The target was a thioredoxin domain-containing protein from Actinomycetota.

Target sequence: MTDDKPLLVFFTSERSGPARRMESLLAHLARKERTRVRIMRVEVDDQPELALKFGVEDVPTLVLVKRKRVVDRLEGRASAPKIEAMLSRHLPAPASAATEPRLGALGDAA

Starting minibinder: NMTYDEILREGRIAKRRLRRAIRRRARRNGRRGLRFFENEEEMEETIRDAAEVFIPIVARENGYDSDQ

Here is the predicted structure of the unmutated complex.
Amino acid sequence: MTDDKPLLVFFTSERSGPARRMESLLAHLARKERTRVRIMRVEVDDQPELALKFGVEDVPTLVLVKRKRVVDRLEGRASAPKIEAMLSRHLPAPASAATEPRLGALGDAA
Amino acid sequence: NMTYDEILREGRIAKRRLRRAIRRRARRNGRRGLRFFENEEEMEETIRDAAEVFIPIVARENGYDSDQ
């Protein structure tokens, strides 16, 4: 169990088209960044109290938690580069799993 | 405001509801409903971590854990 592996909480709804599109991005990210971050999907229609306690008013919303503290959030639709930039601000390079520093440069056009 | 024991209970309830929602989505959508997890062990670890993260955040919003 890694205590340093942050949790990205994805507040979403099946009733929201923009949120569903963002889910596809996050599923890809979950596979790509499995050693750096865990992603939890929270359906706000099933868990409205949890959304409220995290201060989530709209979906989609991403809440990044590190060491049991909210360290960042993104409200509204976000592109993959924007999400990856948020993760880069809070996550060091994954030195213990793999070293892939050049892959981040591929996103500068979008 | 909630007591700390009530916050812990809310964490356990949240964990149970998250697991139920994931399993319901898997029944409805198959493998696509489990896209964020490589396997069931990862799913259970993530649920546990999410519930344990929930407790300190709620406690802070209720004035228990202000870091001072």

All structures and binding outcomes here were computed rather than measured, so read each as a prediction.

Modelling of R25W against the target placed it below the starting design. In the binder's first helix, R25 had formed salt bridges with target E14 and E23 while lying against the like-charged target R41. With tryptophan there, no reliable pose emerged. Exchanging those salt bridges for a bulky neutral ring plausibly cost more than was saved in repulsion.

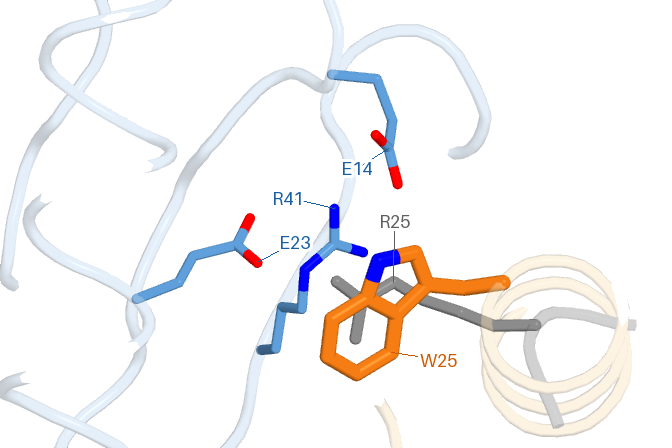
R25W beside target E14, E23 and R41, with the old side chain in gray, the new one in orange and target residues in blue. In every panel, a dashed line is a polar contact in that particular model; the text follows the consensus of the predictions, so the two can differ.

If tested, I22F was expected to come out about level with the starting design. Both side chains rested on target M40 from the first helix, suggesting room for either hydrophobic shape. Elsewhere, target Q47 lost its contact with binder L18 and gained a hydrogen bond to the backbone of binder A14. The mutation was not kept.

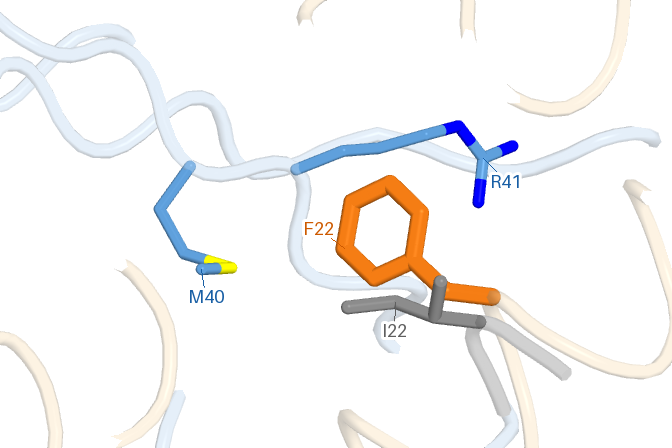
I22F shown with target M40 and R41.

After I47E, the predicted affinity for the target was lower. I47, in the binder's second helix, had also leaned on target M40, and the glutamate variant could not be placed with confidence. A carboxylate gives up favorable interactions with water when pressed against a nonpolar side chain, which may explain the loss.

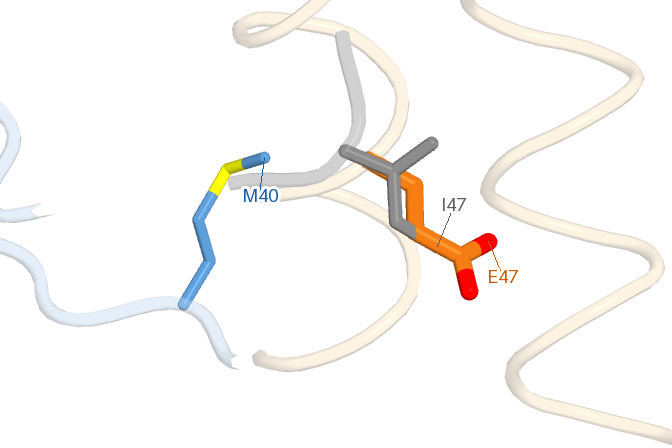
I47E next to target M40.

The binder bearing R35H+D49L+V53L was predicted to engage the target about as tightly as the starting design. In the loop between the helices, H35 kept the contact with target A27 and added a hydrogen bond to target E23. In the second helix, L49 touched target R38 without the former salt bridge, while L53 stayed on target K68 and traded target V65 for L7. Gains and losses may have cancelled, and none of the three was retained.

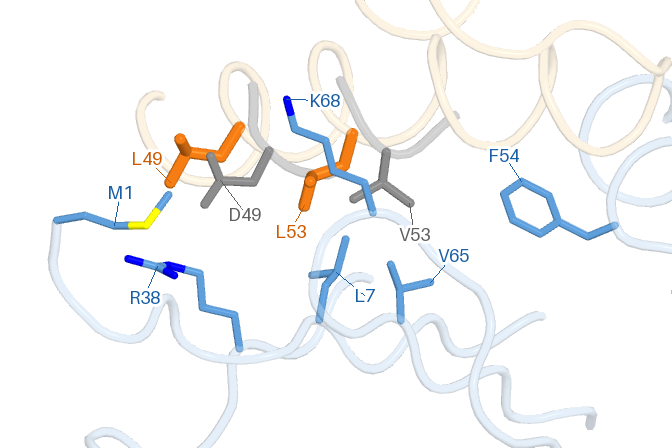
V53L and D49L among target L7, R38, F54, V65 and K68.

For the F36V variant, modelled binding deteriorated sharply. From the binder's connecting loop, F36 had nestled among target F10, E23, L26, A27, I39 and R41. Valine left the binding pose uncertain. Although hydrophobic, it was probably too short to fill this largely nonpolar pocket as the aromatic ring had.

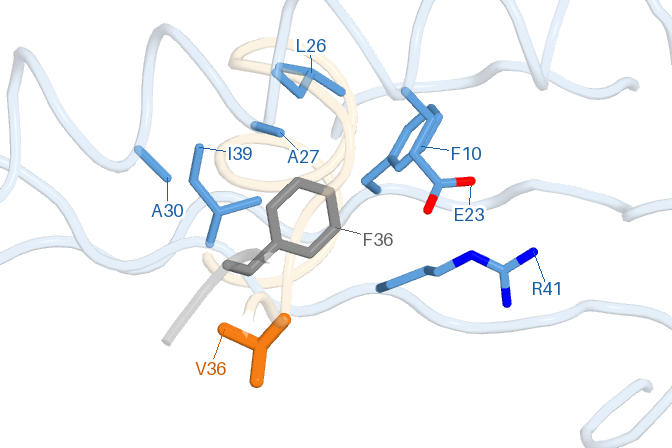
F36V laid onto the earlier design's pose, with target F10, E23, L26, A27, I39 and R41.

The calculations placed R60A roughly level with the starting design. Alanine removed a second-helix positive charge from the neighborhood of target R69 but made no lasting contact itself, and binder R17 lost touch with target Q47. The repulsion was perhaps too mild to matter, and the starting design remained the best so far.

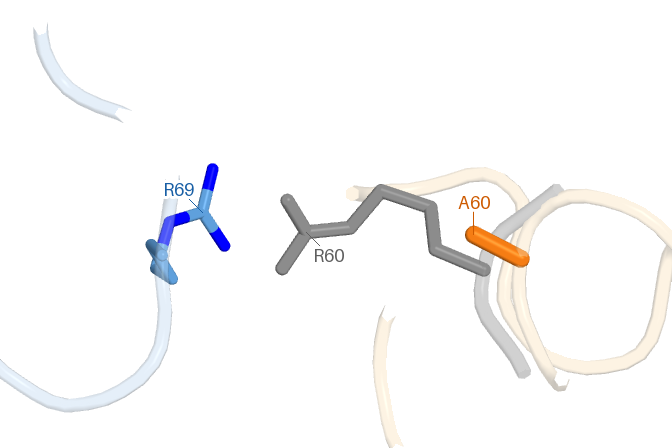
R60A shown with target R69.

In a test, A21E+R35Y+F54I would be expected to roughly match the starting design. In the first helix, A21 had only grazed target D46, whereas E21 formed a salt bridge with target R41 and a hydrogen bond to the backbone of target E43. Loop position 35 lost its contact with target A27, while the binder's second-helix I54 still met target L50 and F54. The pose shifted, and binder E45 lost its salt bridge to target R38. The new bonds seemed to bring no net benefit, and the candidate was set aside.

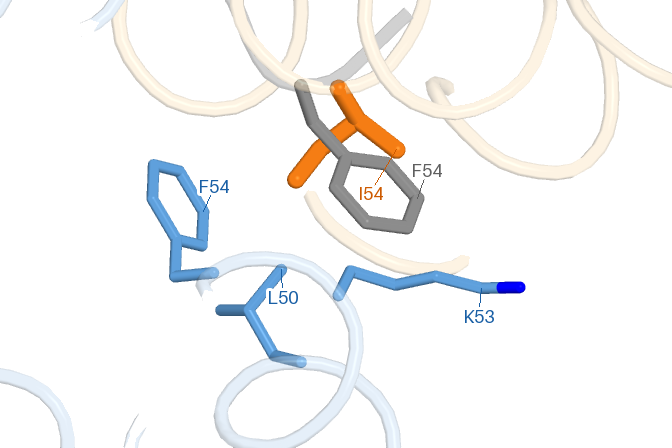
The binder's F54I mutation beside target L50, K53 and F54.

After A14L, the computed affinity was higher. In the first helix, alanine had only brushed target Q47, and leucine only brushed target L50, so direct contacts explained little. Elsewhere, binder R35, V53 and F54 gained contacts with target S24, L7 and V42, respectively, while binder R17 and L18 came off target Q47. The larger nonpolar side chain may have helped the interface settle. A14L was carried forward as the best design so far.

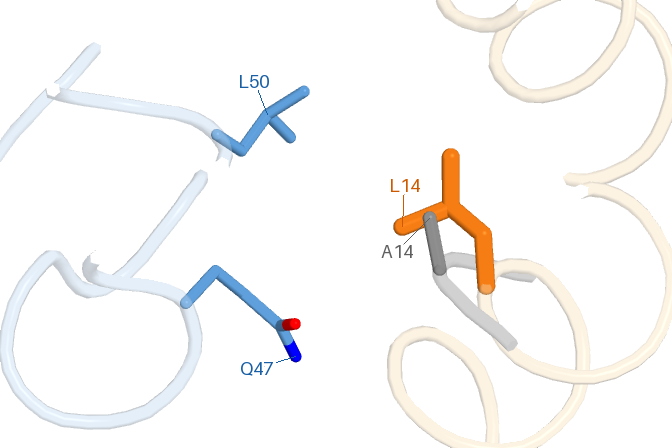
A14L shown with target Q47 and L50.

With P56R added, the binder was predicted to engage the target far more tightly than the best design so far. In the A14L design, this second-helix proline had no persistent target contact. Arginine lay against target K68, though near the like-charged target R69. Binder L14 also settled onto target L50, and binder R17 gained a backbone hydrogen bond to target Q47. Charge pairing could hardly explain the gain, but proline disrupts helical hydrogen bonding, so its removal may have steadied the helix. The design now carried A14L+P56R.

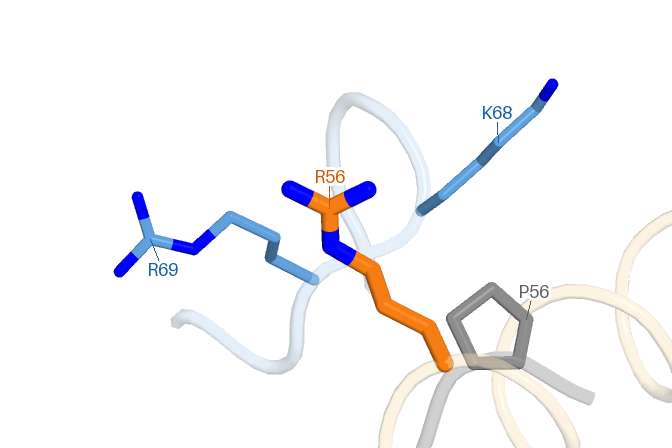
P56R beside target K68 and R69.

For the E38H variant, predicted binding stayed essentially unchanged. Histidine at this loop position still lay against target R34 but lacked glutamate's salt bridge to it. Binder E42 gained a salt bridge with target K5, which may have compensated. The mutation was not adopted.

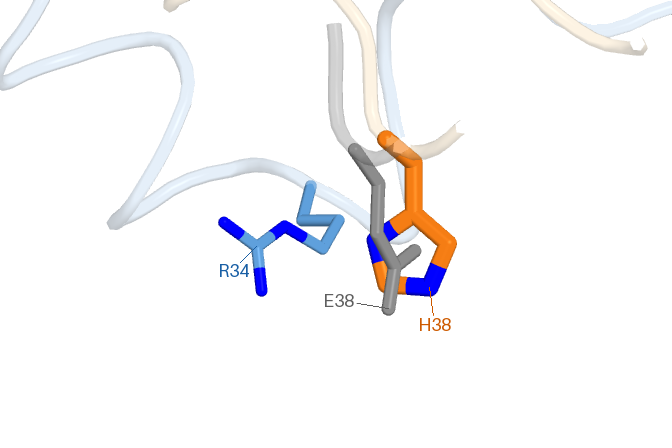
E38H next to target R34.

Modelling placed E10D+V58D+E61K far below the best design so far. In the first helix, D10 no longer sat near the like-charged target E49. In the second, V58 and E61 had both touched target K53, with E61 forming a salt bridge, and neither replacement held on to it. The pose shifted, and binder L14 left target L50. Losing both nonpolar and acidic partners for target K53 was a plausible cause, although no single mutation could be blamed.

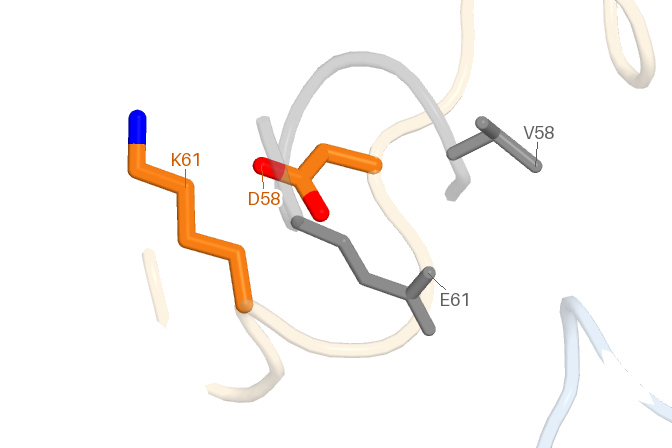
E61K and V58D, with the old binder laid onto the new pose and no target residue close enough to draw.

If tested, L14K was expected to fall far behind the best design so far. The first-helix leucine had rested on target L50, whereas lysine found no stable partner. The binder moved, bringing its Y4 and D5 near target E49 and pulling its R17 and L18 off target Q47. Together with A14L, this suggested that the position suited a sizeable nonpolar side chain and tolerated a positive charge poorly.

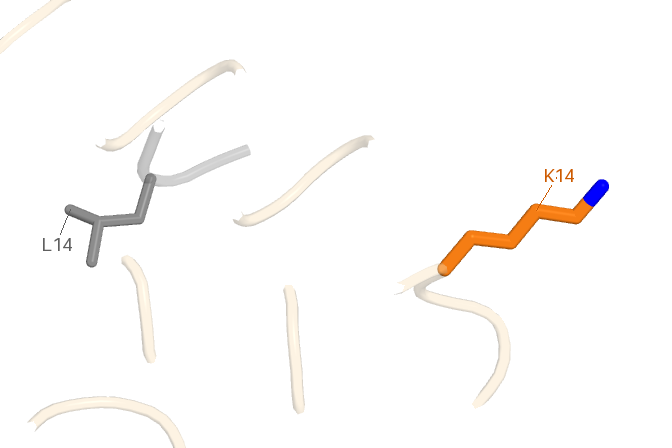
L14K, with the old binder laid onto the new pose and no target residue within drawing range.

After F54V in the binder's second helix, the predicted affinity was lower. The phenylalanine had spread across target E49, L50 and K53. Valine touched only the target's own F54, which in turn lost contact with binder I57. Isoleucine had been tolerated here in an earlier combination, so the shortfall may have been one of size more than aromatic character.

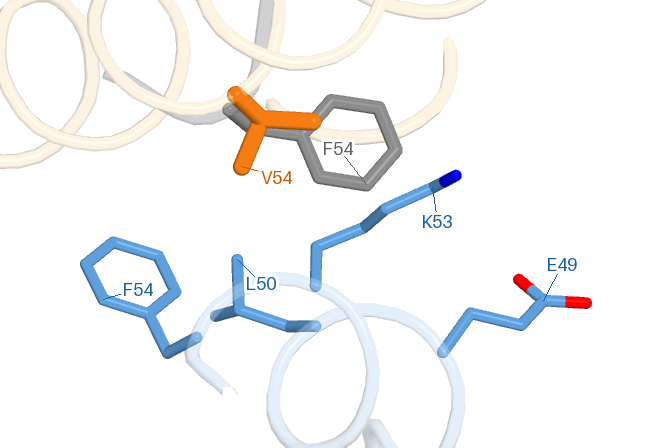
The binder's F54V mutation with target E49, L50, K53 and F54.

The binder bearing L18T+D49Q+F54K was modelled as holding the target far less tightly than the best design so far. In the first helix, T18 replaced leucine's packing against target M40 and Q47 with a hydrogen bond to the latter. In the second, Q49 gave up the salt bridge to target R38 for contacts with target L7 and the backbone of target K5. Binder K54 still reached target L50 and K53, but put a positive charge beside a leucine and another lysine. Any of these changes could have contributed.

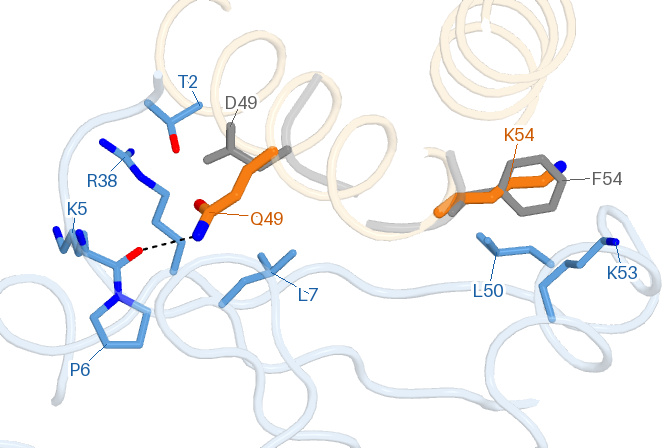
D49Q and F54K among target K5, L7, R38, L50 and K53.

For the R25H+E45W+T46S variant, predicted binding improved. In the first helix, H25 gave up arginine's salt bridges but hydrogen-bonded to target E23 and R41, without the charge repulsion. Such compact polar contacts may have been what tryptophan could not supply there. In the second helix, E45 had scarcely reached target R38, whereas W45 lay against both target D3 and R38. Binder S46 kept threonine's contact with target M40, lost target L7 and gained a hydrogen bond to target R38. The credit belonged to the set, and all three joined A14L+P56R in the best design so far.

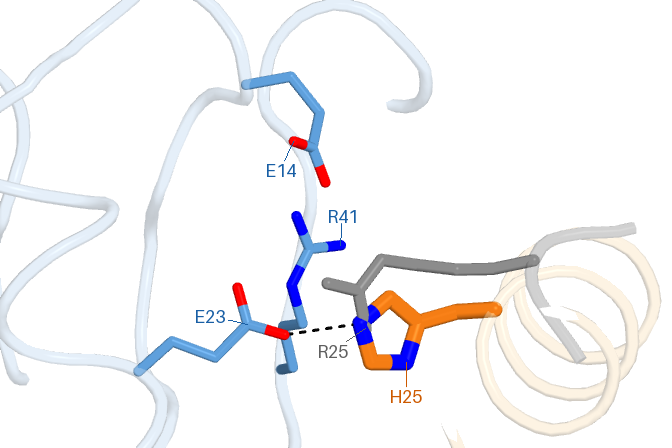
R25H beside target E14, E23 and R41.

The calculations put F36I below this new best design. In the loop, isoleucine touched only target A30 and I39, losing most of phenylalanine's pocket contacts and its backbone hydrogen bond to target R34. Binder H25 also lost its bond to target E23. As with valine, a smaller branched side chain appeared unable to stand in for the ring.

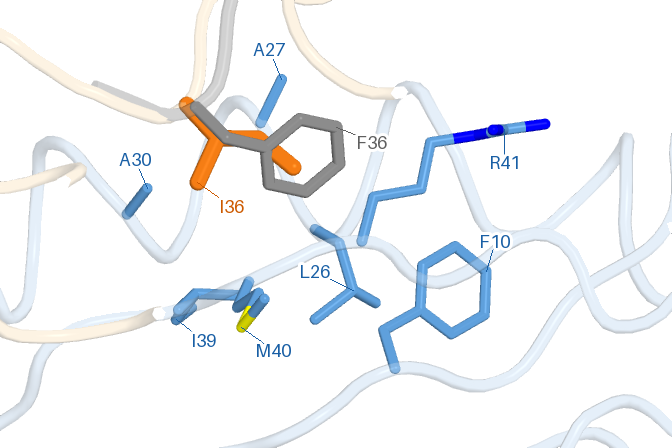
F36I among target F10, L26, A27, A30, I39 and R41.

If tested, L34I was expected to finish about even with the best design so far. Both isomers lay against target E23 and S24 from the loop, suggesting that the position of the branch mattered little. Binder R56 gained a hydrogen bond to the backbone of target K68 without evident benefit, and leucine stayed.

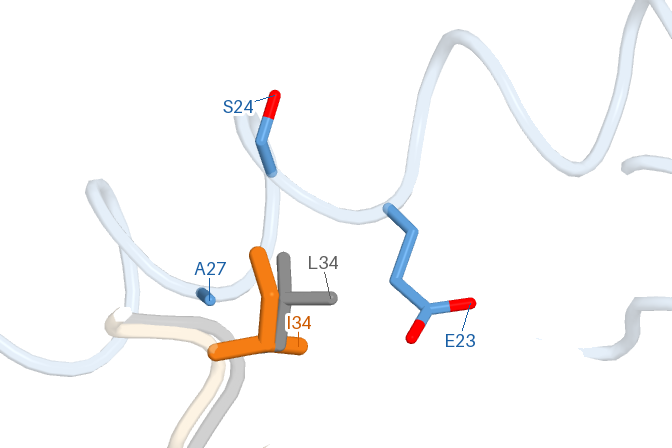
L34I shown with target E23, S24 and A27.

After W45E+R56D+E61Q, all in the second helix, the computed affinity was lower. Binder E45 lost tryptophan's packing against target D3 and only skimmed target R38. Binder D56 removed the like charge near target R69 but formed no lasting contact, and binder Q61 held target K53 with a hydrogen bond in place of a salt bridge. The binder's loop also loosened at G33 and L34. These effects could not be separated, but reversing a charge had not been enough to create a salt bridge at position 56.

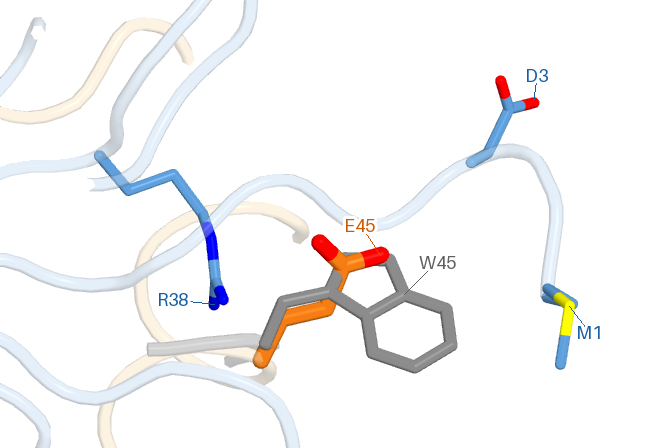
W45E shown with target M1, D3 and R38.

The binder bearing V53Q was predicted to engage the target far less tightly than the best design so far. From the second helix, valine had fitted against target F54, V65 and K68, whereas glutamine yielded no dependable pose. Leucine had been tolerated here in an earlier combination, so a polar amide on this mostly nonpolar patch was a likelier problem than extra size.

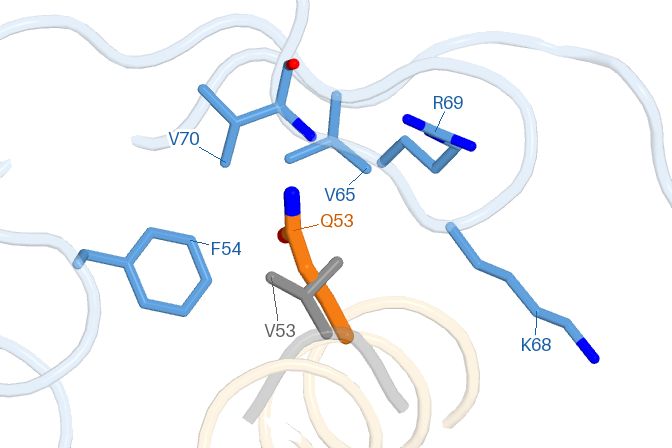
V53Q laid onto the earlier design's pose, with target F54, V65, K68, R69 and V70.

The best design overall carried A14L+R25H+E45W+T46S+P56R. Its interface was modelled with confidence, and it was predicted to bind far better than the starting design.

Final minibinder: NMTYDEILREGRILKRRLRRAIRRHARRNGRRGLRFFENEEEMEWSIRDAAEVFIRIVARENGYDSDQ

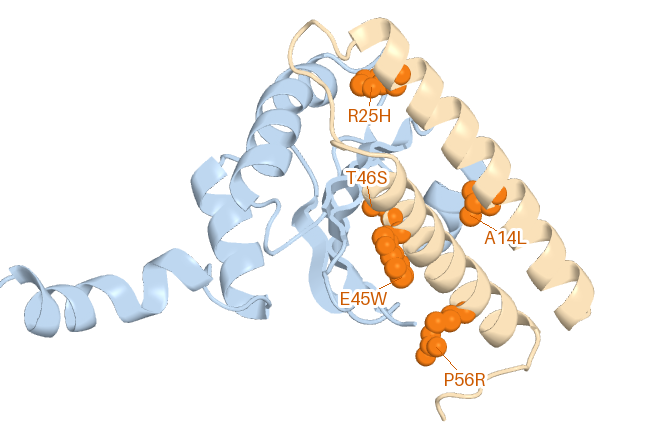
The whole final complex, with the target in pale blue, the binder in pale orange and side chains that differ from the start as orange spheres.

For this target, the predictions favored nonpolar anchors on both binder helices and the loop between them. These were a phenylalanine at binder position 36 for the pocket around target F10, L26 and I39, an aliphatic side chain at 53 for target F54 and V65, and a large hydrophobic residue at 54 with a leucine at 14 for target L50. Binder position 22 accepted either isoleucine or phenylalanine against target M40, and position 47 fared better with isoleucine than glutamate.

Around those anchors, the models favored arginine over proline at binder position 56, and the combination of H25, W45 and S46 facing target E23, R41, D3 and R38. They also supported keeping binder V58 and E61 against target K53, though only through combined mutations. The changes to avoid, by these predictions, were shrinking binder F36, cutting binder F54 down to valine, placing tryptophan at 25, and introducing charged or polar side chains at the nonpolar anchors.